# A nanobody against a Halobacteroidaceae nucleotidyltransferase domain

The starting design is a 113-residue nanobody that sits across the strands and a neighbouring helix of its target, a polymerase beta nucleotidyltransferase domain-containing protein from Halobacteroidaceae.

Starting nanobody: DVQLQASGGGSVQAGGSLRLSCVASQNLTNFIYVGWYRQVPGSQRERVALILLSTISYAGSVEGRFTISRDNAKNSIYLQMNNLKPEDSAVYYCRARGFGDYWGQGTQVTVSS

Target, possibly one domain of the protein: MNLNIYNEKIKDICEKEGIELMGVFGSVARGEEKDNSDIDIIIKYKKSDKSLFDLIRLENELTKLFGRKVDLLTDNSISPYIIDNVEKDLKLLYS

In silico complex, binder last:
């Protein structure tokens, strides 16, 4: 899946939502996704004032944009398992 | 076109300390993660320490002895290595990942017993 076709819309969303960084990891980042694979997205907000509702709203907006379910992670939800996967696959979409 | 320049390696006796530095040619805010890796001849390069966003992770063999940090104002990544052991001897490489995946040239650390 080529996420580069969404670059301008990703920029618009990130600016609107106050996102400092957005990256993709997992099978989509490797180009190994199956037809209904989720898109694993990790973000950092500029400010630490975002609610769970803000995260759900963003996740839904990205899901509509990509036409696939987005699993959205922040730096507060990073586990040791995620670190190993992110290290292997992570690609930056916005900064 | 991103360059990482690693420095601070050298020879030290066991129990000693060294501080590694890695200077990036671009702002560190352009990278989603930074880290330090090490390699001994004949082995695969192994992760020593990583900063992913605000999360820090260490290899078990160095936890409590090594500290990774970064200074965005100086575009620099550091590895403070305390209580060094002979098994810490290796070439140490810094890494930064953003739109691309960049590695420093390495700096040799040699710990003598």
């Amino acid at each position: 899946m080529n996420l580069n076709i969404y670059n301008e819309k990703i920029k618009d969303i990130c600016e609107k939502e106050g996102i400092e960084l957005m990256g993709v990891f997992g099978s989509v980042a490797r180009g190994e996704e199956k037809d209904n694979s989720d898109i694993d997205i990790i973000i950092k907000y500029k400010k630490s004032d975002k609610s769970l509702f803000d995260l759900i709203r963003l996740e839904n907006e990205l899901t509509k944009l990509f036409g696939r379910k987005v699993d959205l992670l922040t730096d507060n939800s990073i586990s040791p398992y995620i670190i190993d996967n992110v290290e292997k696959d992570l690609k930056l979409l916005y900064s | 076109d991103v360059q990482l320049q690693a420095s601070g390696g050298g020879s030290v006796q066991a129990g000693g300390s060294l501080r590694l530095s890695c200077v990036a040619s671009q702002n560190l805010t352009n990278f989603i993660y930074v880290g330090w890796y090490r390699q001994v001849p004949g082995s695969q390069r192994e992760r020593v320490a990583l900063i992913l966003l605000s999360t820090i992770s260490y290899a078990g063999s160095v936890e409590g002895r090594f500290t990774i940090s970064r200074d965005n104002a100086k575009n620099s990544i550091y590895l403070q290595m305390n209580n060094l052991k002979p098994e810490d001897s290796a070439v140490y490489y810094c890494r930064a990942r953003g739109f691309g995946d960049y590695w420093g040239q390495g700096t040799q650390v040699t710990v003598s017993s």

All structures and binding outcomes here are computed rather than measured. Numbering runs sequentially along each chain and follows no antibody scheme.

CDR1 rests on the target's L21, L90 and L92. CDR2 reaches from target I42 and K44, past D75 and I78, to I83 and V86 in the helix. CDR3 runs beside the strand carrying target L92, while the binder's Y37, R47 and R95 converge on target E87.

## 1. Position 32

The first variant swaps I to M at position 32 in CDR1, where isoleucine packs against target L21, L90 and L92. It ranks better and becomes the best design so far. Methionine keeps those contacts and adds target M22 and I42. Its longer, unbranched side chain probably reaches further into this hydrophobic patch.

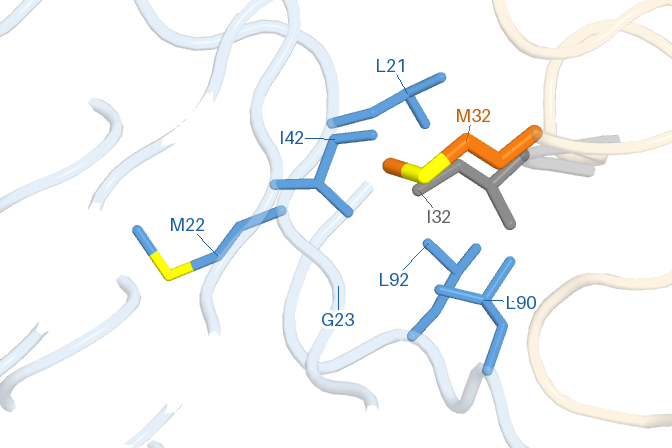
I to M at position 32 beside target L21, M22, I42, L90 and L92, with the old side chain gray, the new one orange and the target's residues blue. Only one of the repeated predictions is pictured each time, with dashes for its possible hydrogen bonds; the discussion ignores those that don't recur across predictions.

## 2. Positions 52 and 99

This variant pairs L to G at position 52 with F to L at position 99. L52 in CDR2 lies against target I42, I78, I83 and V86, and F99 in CDR3 against target L92, Y94 and S95. The pair ranks far worse. No reliable binding arrangement emerges, so new contacts cannot be read. Losing hydrophobic surface in two loops is a plausible cause.

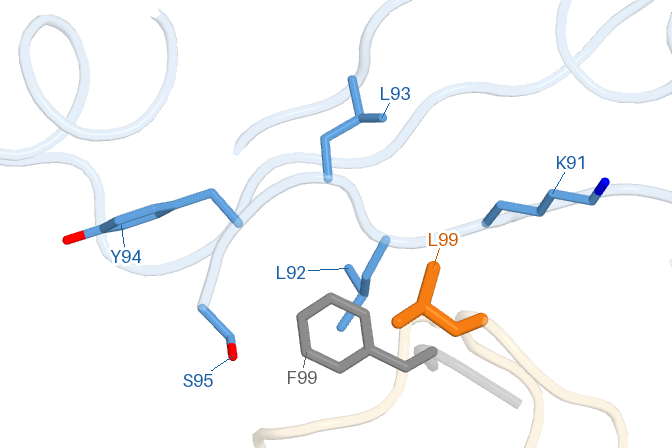
F to L at position 99 near target L92, Y94 and S95, with the variant laid onto the earlier design's pose.

## 3. Positions 57 and 99

The swaps are S to N at position 57, where serine only grazes target I83, and F to Y at position 99, beside target L92, Y94 and S95. Together they rank better, and both are carried forward. N57 packs against I83, while Y99 stays on L92 and hydrogen-bonds to the backbone and side chain of S95. Either the fuller packing or the added polar contacts could account for the gain.

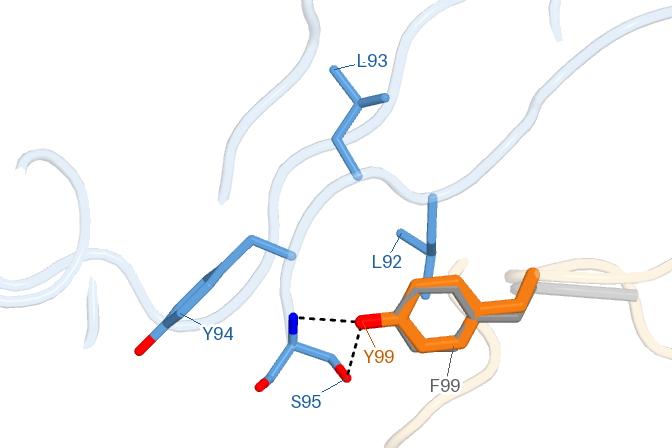
F to Y at position 99 beside target L92, Y94 and S95.

## 4. Position 95

The binder's R95 forms a salt bridge with target E87 and a hydrogen bond to its backbone. Swapping R to H at position 95 ranks worse. Histidine hardly reaches E87, and both interactions disappear. Being shorter and mostly uncharged, it is probably a poor partner for this glutamate.

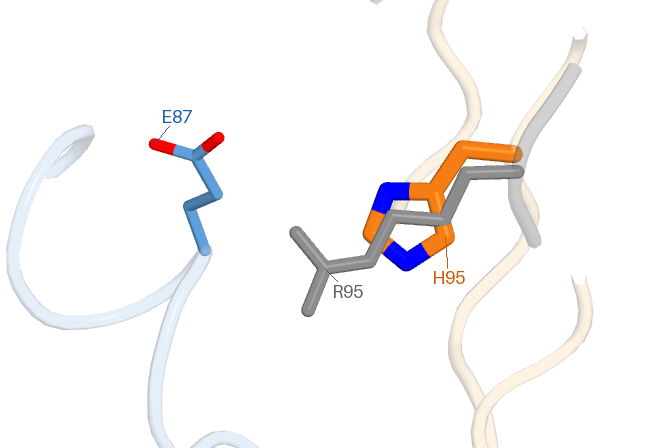
R to H at position 95 facing target E87.

## 5. Positions 53 and 97

Here L to I at position 53 accompanies R to V at position 97. L53 touches target I42, K44, D75 and I78; R97 packs against target D89 and L90 and bonds to the backbone of E87, K88 and L90. The variant ranks about the same and is not kept. I53 gives up I78, and V97 retains only the packing on L90. The arginine's hydrogen bonds seem dispensable, perhaps because water can replace them.

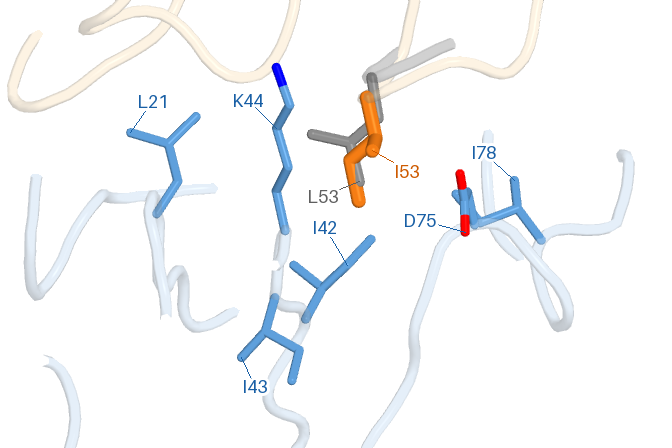
L to I at position 53 among target I42, K44, D75 and I78.

## 6. Positions 30 and 32

Both swaps fall in CDR1: N to S at position 30, which hydrogen-bonds to target S95, and M to I at position 32, in the patch around target L21. The result ranks far worse. S30 loses the bond, and I32 no longer reaches target M22 or I42. Undoing the first variant's gain probably explains part of the drop, and the serine's share is unknown.

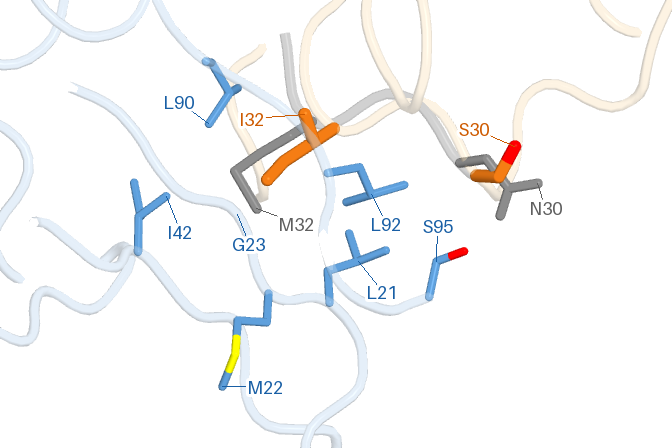
M to I at position 32 and N to S at position 30, with target L21, M22, I42, L92 and S95.

## 7. Position 53

A single swap, L to F at position 53, replaces the leucine lying against target I42, K44, D75 and I78. It ranks far worse. The ring gains target L21 and I43 and leaves I78, while the binder's M32 loses L21, M22 and I42. The larger side chain appears to crowd methionine out of its patch.

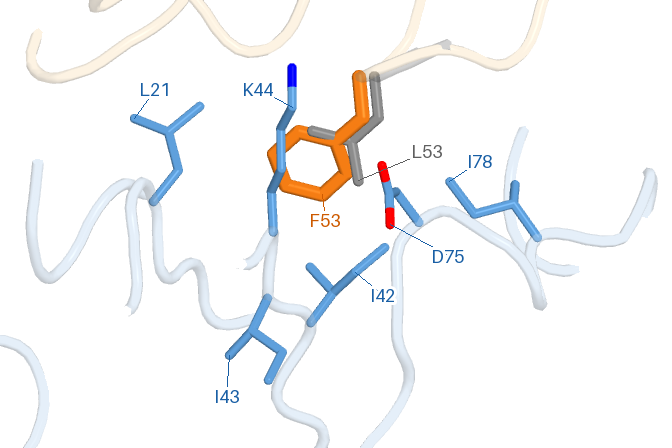
L to F at position 53 among target L21, I42, I43, K44, D75 and I78.

## 8. Positions 30 and 97

This variant combines N to K at position 30, bonded to target S95, with R to K at position 97, bonded to the backbone of target E87, K88 and L90. It ranks better, and both lysines join the best design so far. K30 only brushes the target, while K97 keeps the backbone bond to E87 and packs against E87 and L90. With fewer hydrogen bonds than before, the contacts do not explain the gain.

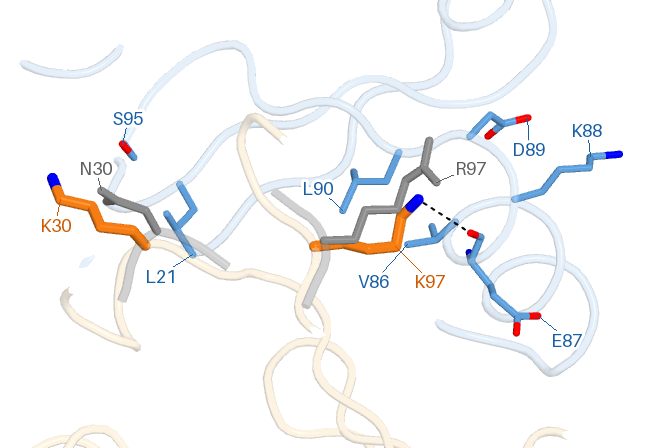
R to K at position 97 and N to K at position 30, with target L21, E87, L90 and S95.

## 9. Position 54

In CDR2, S54 hydrogen-bonds to target D75 through both backbone and side chain. With S to D at position 54, the ranking is essentially unchanged, and serine stays. Aspartate keeps the backbone bond and forms a salt bridge with target K44, and the binder's T55 adds a backbone bond to D75. Repulsion between the two aspartates may cancel these gains.

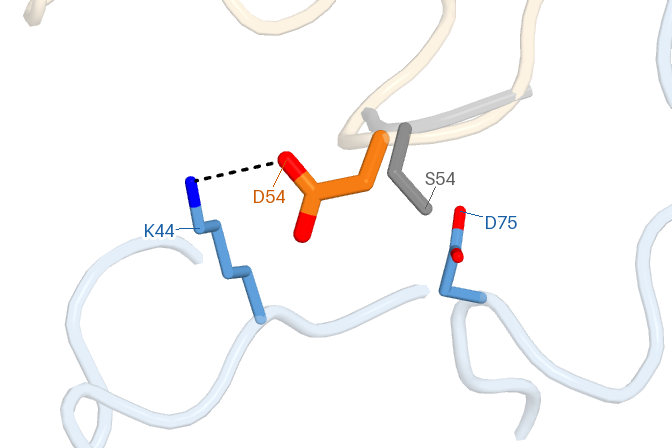
S to D at position 54 near target K44 and D75.

## 10. Positions 33 and 54

The swaps are Y to H at position 33, which packs against target E87, and S to K at position 54, bonded to target D75. This combination ranks far worse. H33 still touches E87, and K54 trades serine's hydrogen bonds for a salt bridge with D75. The binder's R95 loses its bond to the E87 backbone and L52 leaves target I83, suggesting a disturbed fit that the new charge pair cannot offset.

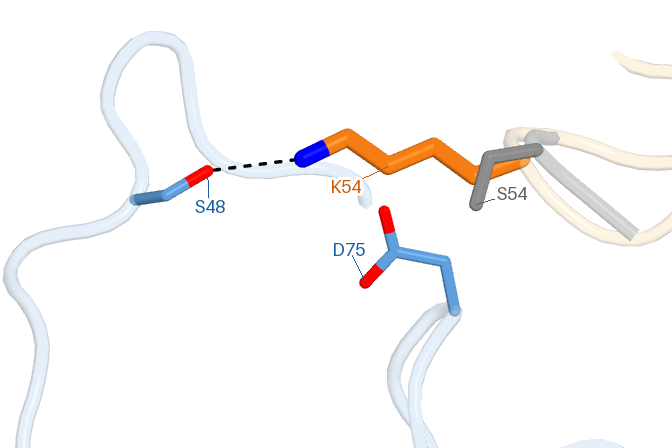
S to K at position 54 near target S48 and D75.

## 11. Positions 29 and 98

T to W at position 29 comes with G to E at position 98. T29 skims target E20 and L21, and G98 makes a backbone-to-backbone hydrogen bond with target L92. The variant ranks far worse. W29 packs against L21, but E98 loses the bond, and the binder's Y99 loses part of its hold on target S95. A side chain at 98 may push CDR3 off the strand, although the tryptophan could also contribute.

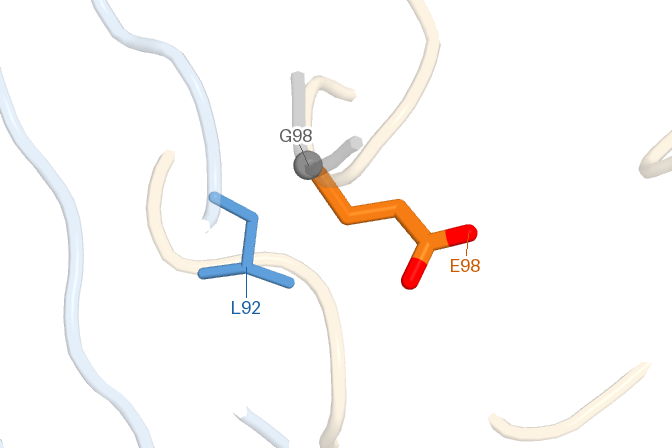
G to E at position 98 beside target L92.

## 12. Positions 52 and 99

This variant makes L to F at position 52, amid target I42, I78, I83 and V86, and Y to R at position 99, against target L92, Y94 and S95. Its ranking is far worse. F52 touches only I78 and V86, despite its size. R99 keeps L92 and a bond to S95 but loses Y94 and the backbone bond. Poorer fit at either site could be responsible.

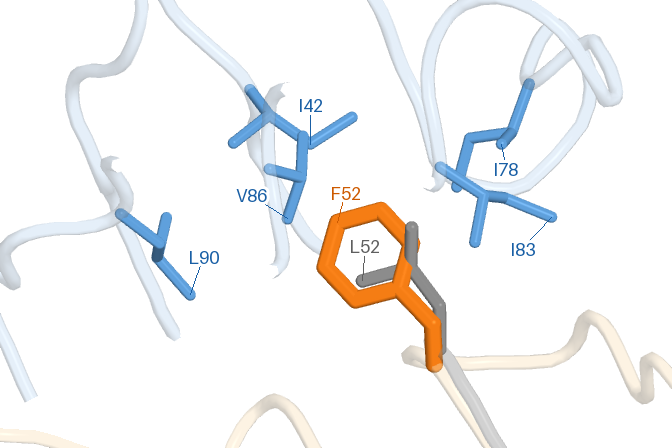
L to F at position 52 among target I42, I78, I83 and V86.

## 13. Positions 33 and 98

Next come Y to F at position 33, against target E87, and G to S at position 98, paired with the backbone of target L92. The two rank worse. F33 preserves the packing, whereas S98 loses the backbone bond. Even a small side chain may disrupt this pairing, though the missing tyrosine hydroxyl cannot be ruled out.

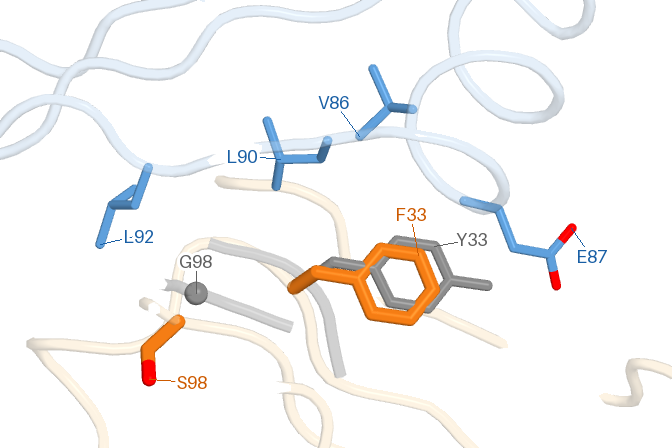
Y to F at position 33 and G to S at position 98, with target E87 and L92.

## 14. Positions 98 and 99

Two CDR3 neighbours change: G to R at position 98, bonded to target L92, and Y to F at position 99, bonded to target S95. They rank far worse. R98 packs against L92 and bonds to S95 but lacks glycine's backbone pairing, and F99 loses tyrosine's hydrogen bonds. Arginine's contacts seem not to compensate for these losses.

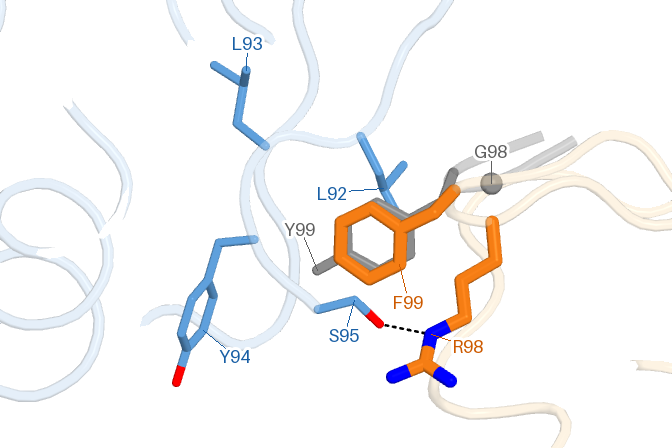
Y to F at position 99 and G to R at position 98, beside target L92, Y94 and S95.

## 15. Positions 54 and 97

S to D at position 54, beside target D75, now joins K to M at position 97, where lysine packs against target E87 and L90 and bonds to the E87 backbone. The variant ranks level with the best design so far and is not adopted. D54 repeats its earlier contacts, and M97 keeps the packing without the bond. Since D54 alone makes little difference, position 97 probably needs no positive charge.

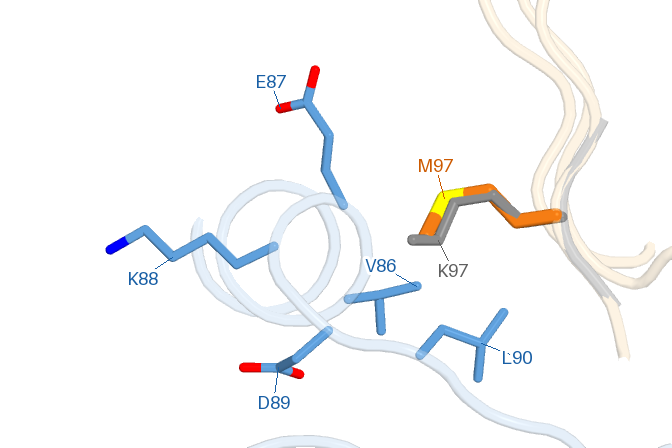
K to M at position 97 near target E87 and L90.

## 16. Position 33

Y to D at position 33 replaces the ring resting on target E87. This swap ranks far worse. Aspartate puts a negative charge beside the glutamate, and the binder's M32 loses target L21, M22 and I42. Repulsion and the loss of the ring probably unsettle CDR1.

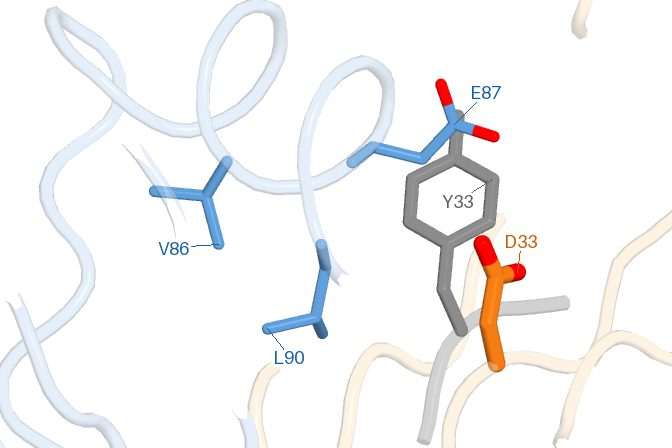
Y to D at position 33 near target V86, E87 and L90.

## 17. Positions 33 and 52

This variant joins Y to F at position 33, on target E87, with L to Y at position 52, on target I42, I78, I83 and V86. It ranks far worse. F33 stays on E87, but Y52 misses I83, as does the binder's L50, and R95 loses its bond to the E87 backbone. A ring at 52 may fit poorly against the helix, though neither swap is tested alone.

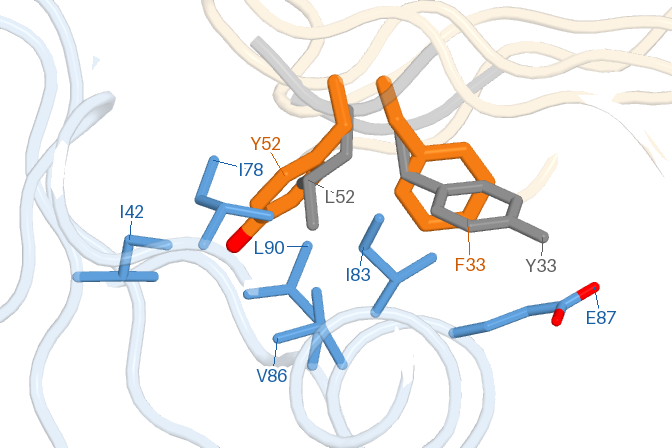
L to Y at position 52 and Y to F at position 33, with target I42, I78, I83, V86 and E87.

## 18. Position 53

L to W at position 53 puts a double ring where leucine meets target I42, K44, D75 and I78. The design ranks far worse. Like phenylalanine, tryptophan gains target L21 and I43 and loses I78. The binder's L52 also leaves I42 and I83, and S54 loses its backbone bond to D75. Bulk here again seems to displace the neighbours.

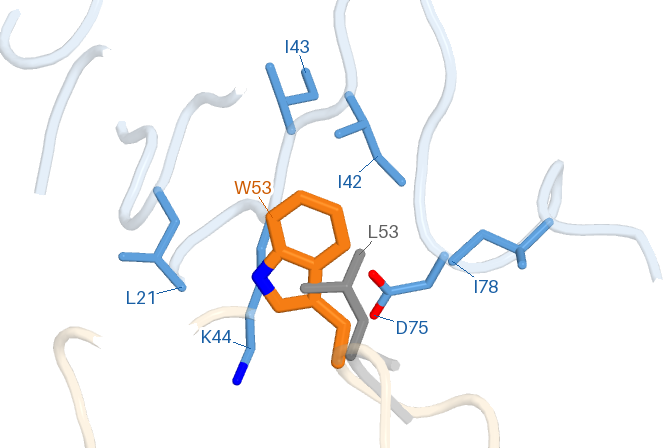
L to W at position 53 among target L21, I42, I43, K44, D75 and I78.

## 19. Positions 53 and 99

L to K at position 53, between target K44 and D75, is paired with Y to M at position 99, against target L92, Y94 and S95. The pair ranks worse. K53 forms a salt bridge with D75 and bonds to the backbone of target I43, but M99 loses Y94 and the bonds to S95, and the binder's M32 leaves target M22 and L92. These losses may outweigh the new polar contacts.

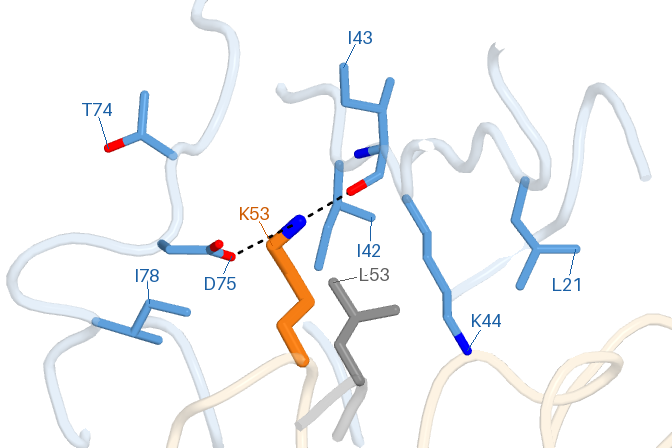
L to K at position 53 among target I42, I43, K44, D75 and I78.

## What the target wants

The best design overall is variant 8, which carries K30, M32, N57, K97 and Y99. It ranks far better than the start, and its interface is predicted with confidence.

Final nanobody: DVQLQASGGGSVQAGGSLRLSCVASQNLTKFMYVGWYRQVPGSQRERVALILLSTINYAGSVEGRFTISRDNAKNSIYLQMNNLKPEDSAVYYCRAKGYGDYWGQGTQVTVSS

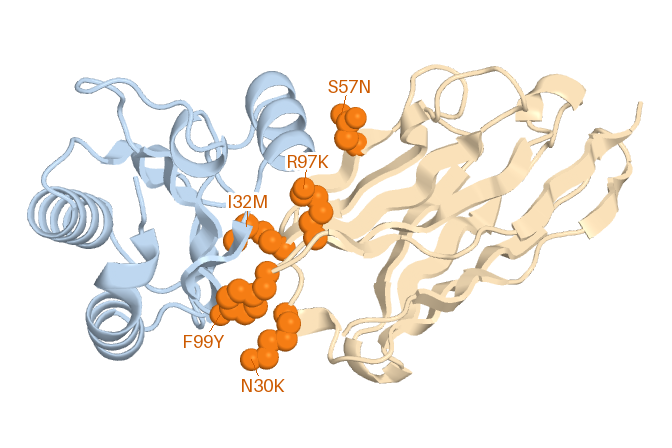
The final complex, with the target pale blue, the binder pale orange and the side chains that differ from the start as orange spheres.

The predictions favor flexible, nonaromatic hydrophobic side chains in the middle of the interface: M32 in the patch formed by target L21, M22, I42, L90 and L92, and L52 and L53 around target I42 and I78. Rings at 53 are disfavored, and rings at 52 appear to be too, though they only come with other swaps.

Around target E87, the predictions favor a long, positive side chain at binder position 95 and tyrosine at 33, with no acid there. Framework Y37 and R47 also contact E87 but remain untested. Along the target's L92 strand, they favor G98 for backbone pairing and Y99 for packing and hydrogen bonds to target S95, both on evidence from paired swaps.

Positions 54 and 97 look more tolerant, accepting aspartate and methionine respectively. An added salt bridge or a larger side chain is not in itself expected to improve binding, especially if it costs neighbouring residues their contacts.